# Side-chain changes in a nanobody against an Alkalispirochaeta phosphatase-domain protein

The target is a tyrosine-specific protein phosphatase domain-containing protein from Alkalispirochaeta.

Target sequence: MRNWNNKLFMDAMPGRYSPLDRWIAEIAENQIDIVVCLASDGEIRKKSPAYAALREKKQILTDQMRLPVGDRGVVLKELPIQDFAAPAADETDQFWLLATELARRIDEGFRVFIHCAAGIGRTGLLAVAVLMMTGMGRKEALEEISRAGSGPETSEQKSLLEAGSTL

Starting nanobody, numbered sequentially along the chain: QVQLQESGGGLVQAGGSLRLSCAASGSDSIALYIDWDRQAPGKQRELVATIFRRGRALYADSVKGRFTISRDNAKNTVYLQMNSLKPEDTAVYYCNALYRDDSGRRKSYWGQGTQVTVSS

Predicted structure:
Amino acid sequence: MRNWNNKLFMDAMPGRYSPLDRWIAEIAENQIDIVVCLASDGEIRKKSPAYAALREKKQILTDQMRLPVGDRGVVLKELPIQDFAAPAADETDQFWLLATELARRIDEGFRVFIHCAAGIGRTGLLAVAVLMMTGMGRKEALEEISRAGSGPETSEQKSLLEAGSTL
Amino acid sequence: QVQLQESGGGLVQAGGSLRLSCAASGSDSIALYIDWDRQAPGKQRELVATIFRRGRALYADSVKGRFTISRDNAKNTVYLQMNSLKPEDTAVYYCNALYRDDSGRRKSYWGQGTQVTVSS
């Protein structure tokens, strides 16, 4: 997993380019508390059947959706974004609320893993937004996530982040 | 340093309203954001609403359309107007604010919370 400051982790879809058991081990090694999925169920079934099978075991525990990974499970957050796209116009408030919530969890010492299909464009979009919601400027957040190997790839993704800098 | 004090909690019947206040003191800087969070017994703390320094507000889906966050800069106070209250809204409500210190570092502060109880 690539990361920012050992708090915000990024990679491709679990089980896509390496065995799912490797990802499960990394969740434990990095003490990940929250997994954020930006890929659709259809993408997951196509690109990682093992991960799709794991996600069938998700369940609500203590009012939160969890995957049975590690001793305590991990919190699962989902916001499907179309590949090479930004969130739909009617989902932009939901996107920024998710970024804000994740930023608050990071400030509380929680560790967050974000993935899409490749772990670059959509993952980088949310990762930059999360850093912005910690109070970091947009340019600095872009540079930090770029060092971690991710970032927005389309003009729509970049425009969403510019709009967020005026909040 | 910065101190946040919540007030306005209490017992209210379902369908009723409450207005929470979060008064800030002890800072020369302007808060980057001010949040209202809530935590019910045995549940995780959740973000309810946030207001940014330029006045944009965001709301959790569970409260959107019922709650309104606002600020009064003259009083250094942020409010949460809670309408159409439901038993599920029963929780301790906390305000949280992020400030930039003199060195440009960011630091968050929490109030001690105020209890809201909504009876059926």

All structures and effects described here come from computation, not experiment.

## CDR2 and the target's Asp93

The predicted effect of valine in place of Leu58 on binding is strongly negative. This CDR2 leucine lies against Asp93, Trp96 and Leu97 on a target helix. Valine is one carbon shorter and may not reach as far across the patch, but the variant yields no reliable model to confirm this. The starting design remains the running best.

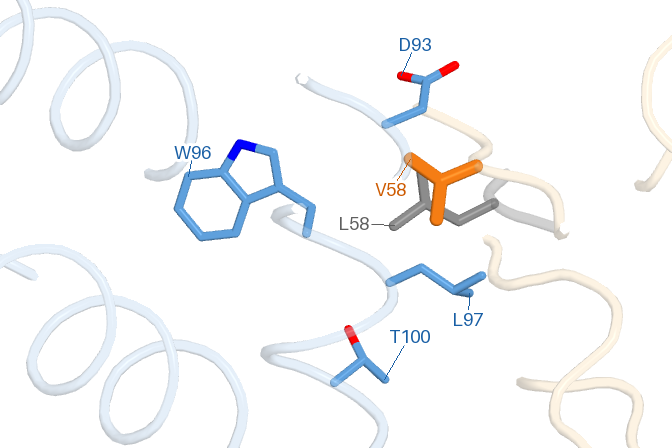
Valine in place of Leu58 near target Asp93, Trp96, Leu97 and Thr100, with the old side chain gray, the new one orange and the target's residues blue. Only one of the repeated predictions is pictured each time, with dashes for its possible hydrogen bonds; the discussion ignores those that don't recur across predictions.

Introducing isoleucine in place of Arg56 decreases the binder's predicted affinity. The CDR2 arginine forms a salt bridge with target Asp93 and rests against target Leu167. Isoleucine preserves the Leu167 contact but offers the aspartate no polar partner, which probably accounts for the loss. Arg56 stays.

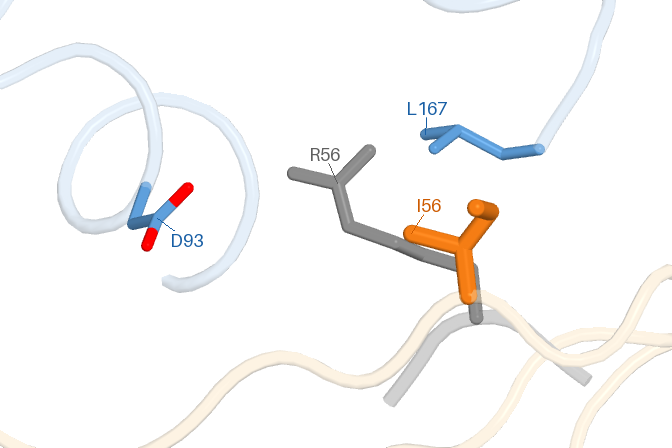
Isoleucine in place of Arg56, with target Asp93 and Leu167.

## CDR3 and CDR2 around the target's Met133

With asparagine in place of Leu98, binding is expected to get neither stronger nor weaker. This CDR3 leucine only grazes target Thr134 and Gly135, and asparagine makes no lasting contact, so there seems to be little to lose. The change is not kept.

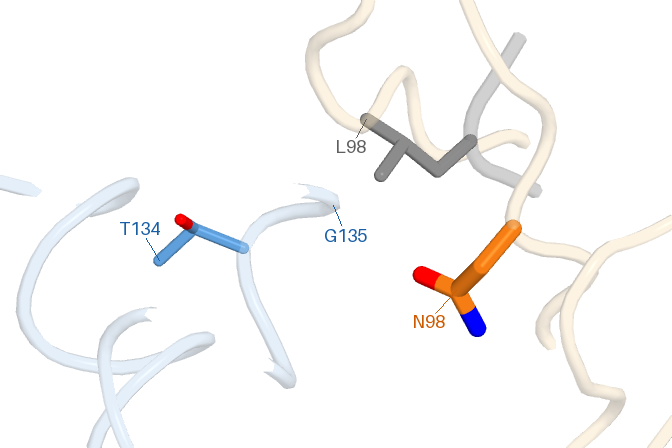
Asparagine in place of Leu98, with target Thr134 and Gly135.

The modelled effect of tyrosine in place of Ser108 is strongly positive. The small CDR3 serine has no consistent partner, whereas tyrosine reaches target Arg104 and Asp107 and hydrogen-bonds to the backbone of target Met133. The binder's Tyr33 also shifts its contacts from Arg104 to target Thr100 and Met133. The gain plausibly comes from filling unused space with a ring that can lie along an arginine while its hydroxyl finds a polar partner. This variant becomes the running best.

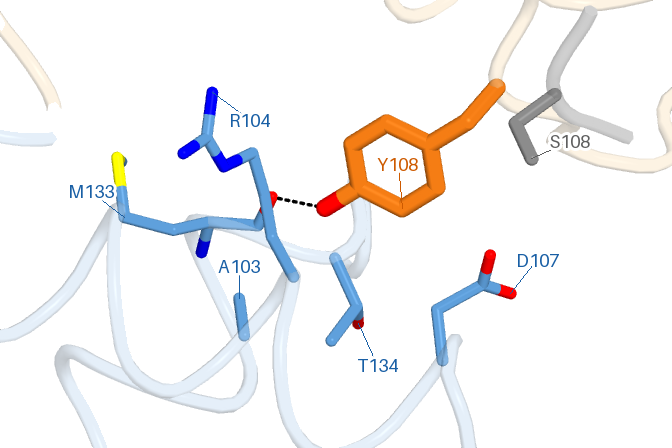
Tyrosine in place of Ser108, with target Ala103, Arg104, Asp107, Met133 and Thr134.

Introducing isoleucine in place of Phe52 together with glutamate in place of Tyr108 sharply decreases predicted affinity. Two rings disappear at once: Phe52 in CDR2, which covers target Met133 and Leu167, and Tyr108, which lies against target Arg104 and Asp107. Glutamate might also be repelled by Asp107. No dependable complex emerges, and the blame cannot be assigned to either change, so both are discarded.

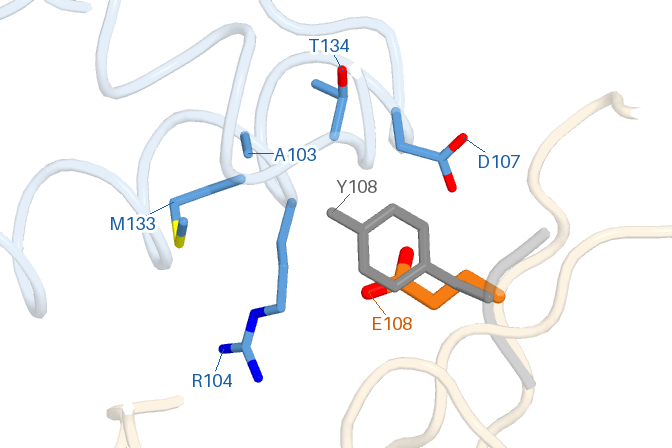
Glutamate in place of Tyr108, laid onto the earlier design's pose, with target Ala103, Arg104, Asp107, Met133 and Thr134.

The likely effect of tyrosine in place of Phe52 is that binding stays about the same. The ring still covers target Met133 and Leu167, and its hydroxyl adds a hydrogen bond to target Thr100, while the binder's Leu47 loses touch with that threonine. A new hydrogen bond need not help, since its partners must first give up bonds to water. Phe52 is retained.

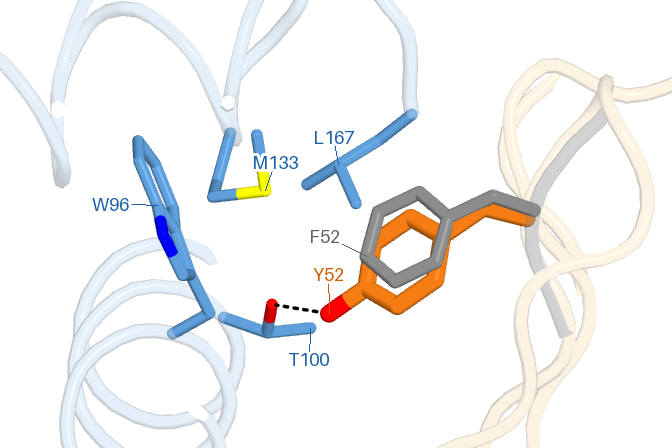
Tyrosine in place of Phe52, with target Trp96, Thr100, Met133 and Leu167.

## CDR1 and CDR2 along the target's helices

The computed effect of threonine in place of Leu32 is negative. The CDR1 leucine merely brushes Gly135 in a target loop, and threonine has no stable contact there. The binder's Leu98 also comes away from target Thr134. Such small differences explain little, though Leu32 may help to position the binder's loops. It stays.

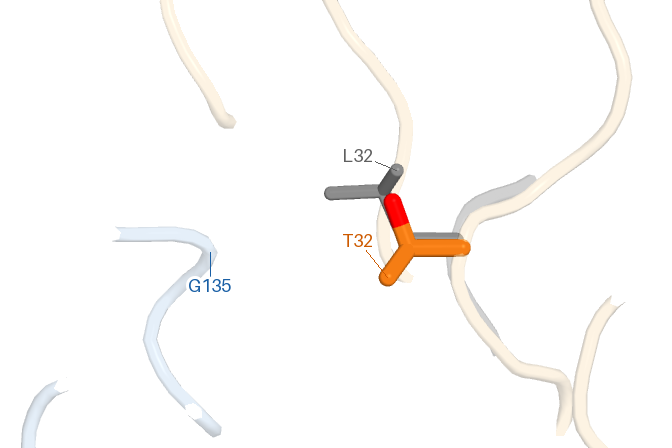
Threonine in place of Leu32, with target Gly135.

Introducing glutamate in place of Arg56 greatly decreases predicted affinity, and no convincing bound arrangement is found. The change removes the salt bridge with target Asp93 and would put a negative charge beside it. Repulsion is a reasonable explanation for a setback larger than the one with isoleucine. The running best is unchanged.

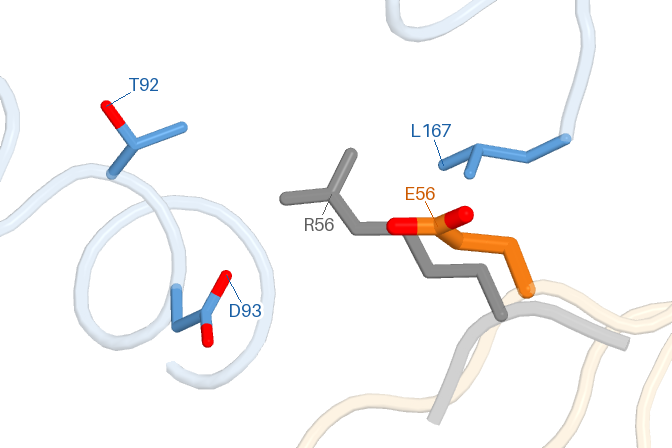
Glutamate in place of Arg56, with target Thr92, Asp93 and Leu167.

With arginine in place of Tyr33, binding is expected to get stronger. Like the tyrosine, this CDR1 arginine lies against target Thr100 and hydrogen-bonds to the backbone of target Met133, although it no longer packs against that methionine. The binder's Tyr108 loses its own bond to that backbone. Framework Arg45 gains a salt bridge with target Glu108 but also approaches the like charges of target Arg104 and Arg105. These mixed shifts do not clearly explain the gain. The variant becomes the running best.

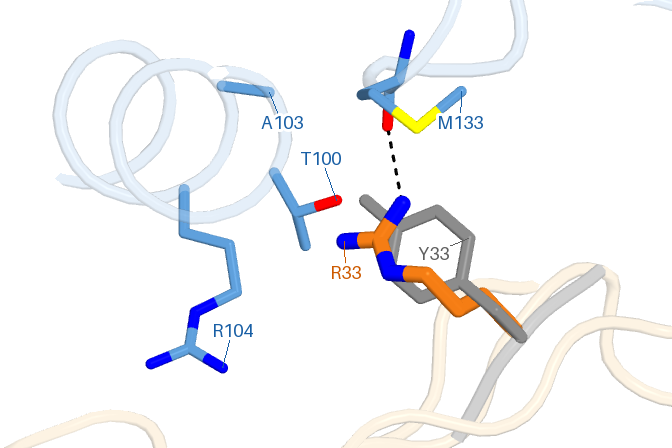
Arginine in place of Tyr33, with target Thr100, Ala103, Arg104 and Met133.

The predicted effect of tyrosine in place of Arg56 is neutral. Tyrosine replaces the salt bridge to target Asp93 with a hydrogen bond and still touches target Leu167. Taken with the isoleucine and glutamate results, this suggests that a long side chain able to donate a hydrogen bond is enough, even without a positive charge. Arg56 is kept.

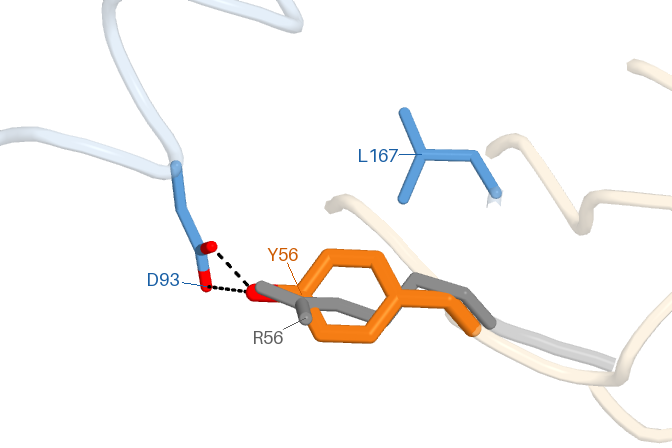
Tyrosine in place of Arg56, with target Asp93 and Leu167.

Introducing valine in place of Ile34 leaves predicted affinity essentially unchanged. Neither side chain at this CDR1 position engages the target, and both are hydrophobic and similarly branched, so the binder probably accommodates either. Ile34 remains.

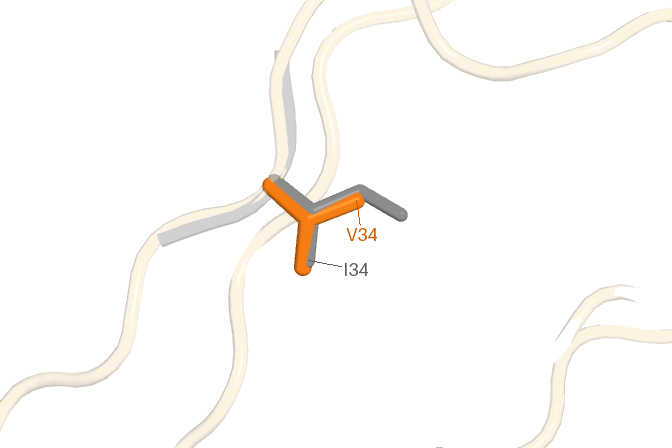
Valine in place of Ile34, with no target residue close enough to be drawn.

The likely effect of valine in place of Leu58, now alongside Arg33 and Tyr108, is that binding gets weaker. This time the complex can be modelled: valine still touches target Asp93 and Leu97 but falls short of Trp96. The binder's Arg45 also loses its charged neighbors on the target, both attractive and repulsive. Reduced hydrophobic coverage would fit both results for this change alone. Leu58 stays.

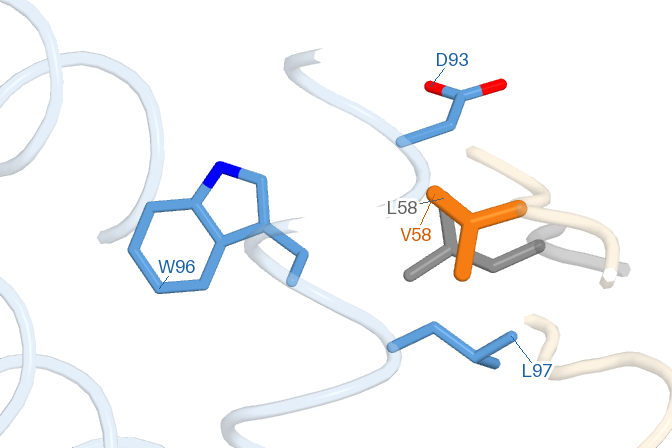
Valine in place of Leu58, with target Asp93, Trp96 and Leu97.

## The binder's loops near the target's Thr134 and Gly135

The modelled effect of methionine in place of Arg106 is neutral. The CDR3 arginine hydrogen-bonds to the backbone of target Thr134 and rests against Gly135. Methionine, also long and flexible, keeps only the Gly135 contact, which suggests that the hydrogen bond contributes little here. The change is not carried forward.

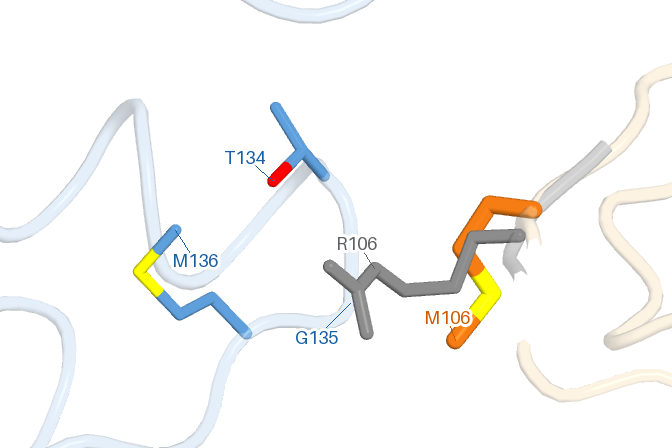
Methionine in place of Arg106, with target Thr134, Gly135 and Met136.

Introducing asparagine in place of Leu32 decreases predicted affinity. The faint contact with target Gly135 disappears, and the binder's Arg45 loses its charge interactions with the target, although its Tyr108 gains a hydrogen bond to target Asp107. Two polar replacements have now fared worse than leucine, pointing to a structural role that target contacts do not reveal. Leu32 is retained.

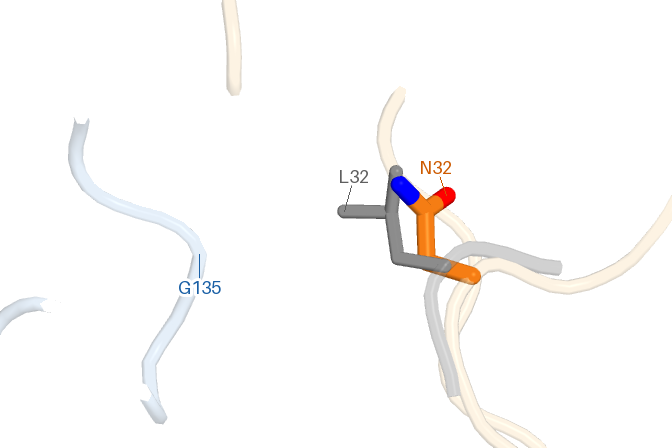
Asparagine in place of Leu32, with target Gly135.

With valine in place of Leu58 and phenylalanine in place of Leu98 together, binding is expected to get stronger. Valine again misses target Trp96, but phenylalanine settles against target Thr134, which leucine only skimmed. In CDR3, Arg100 gains contact with target Gly135 and a hydrogen bond to the Thr134 backbone, while Arg106 moves from Gly135 to target Asp107. The binder's Arg56 loses its salt bridge with target Asp93, so that bond is apparently dispensable in this setting. Because valine alone does worse on the same running best, the gain probably depends on Phe98, though Phe98 is never tested alone. Both changes are kept.

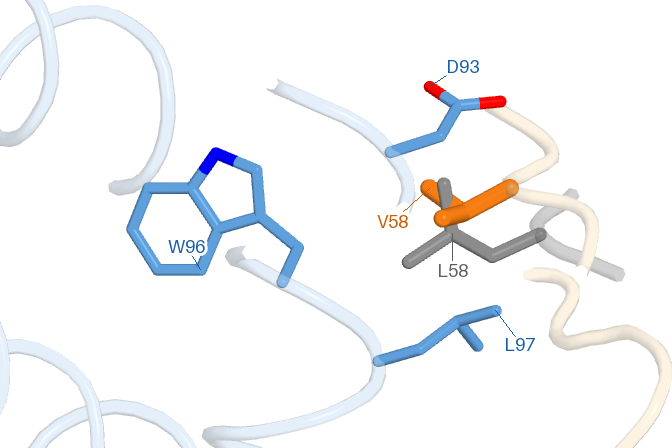
Valine in place of Leu58 in the double variant, with target Asp93, Trp96 and Leu97.

## The interface as a whole

The best design overall carries Arg33, Val58, Phe98 and Tyr108. It is predicted to bind far better than the starting nanobody, with a confidently modelled interface.

Final sequence: QVQLQESGGGLVQAGGSLRLSCAASGSDSIALRIDWDRQAPGKQRELVATIFRRGRAVYADSVKGRFTISRDNAKNTVYLQMNSLKPEDTAVYYCNAFYRDDSGRRKYYWGQGTQVTVSS

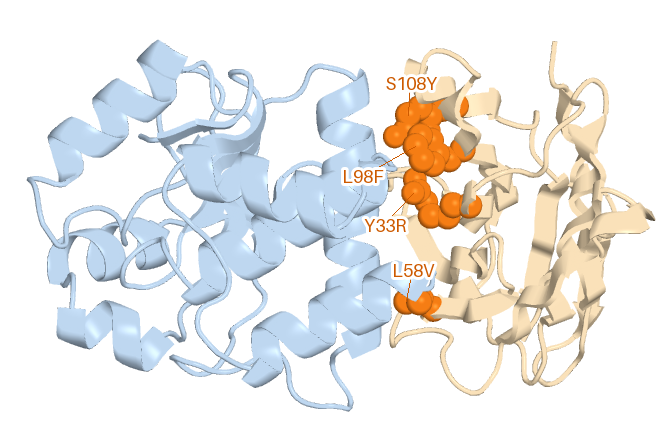
The whole final complex, with the target pale blue, the binder pale orange and the side chains that differ from the start as orange spheres.

The predictions favor a binder that covers the target's helical face from Asp93 to Asp107 and extends onto Met133, Thr134 and Leu167. The clearest preference is for tyrosine at binder position 108, against target Arg104 and Asp107. Arginine is favored at 33, by the Met133 backbone, and phenylalanine appears useful at 98, against Thr134. Either phenylalanine or tyrosine serves at 52, while 56 suits a long hydrogen-bond donor such as arginine or tyrosine. Framework residues complete the modelled interface, though none was varied: the binder's Asp35 and Asp37 pair with target Arg104, its Lys64 pairs with target Asp93, and its Leu47 covers target Leu97 and Thr100.

The predictions disfavor isoleucine and especially glutamate at binder position 56, small polar residues at 32, and replacing the rings at 52 and 108 together with isoleucine and glutamate. At 58 they favor leucine when that position is changed alone, and valine appears in an improved design only alongside Phe98.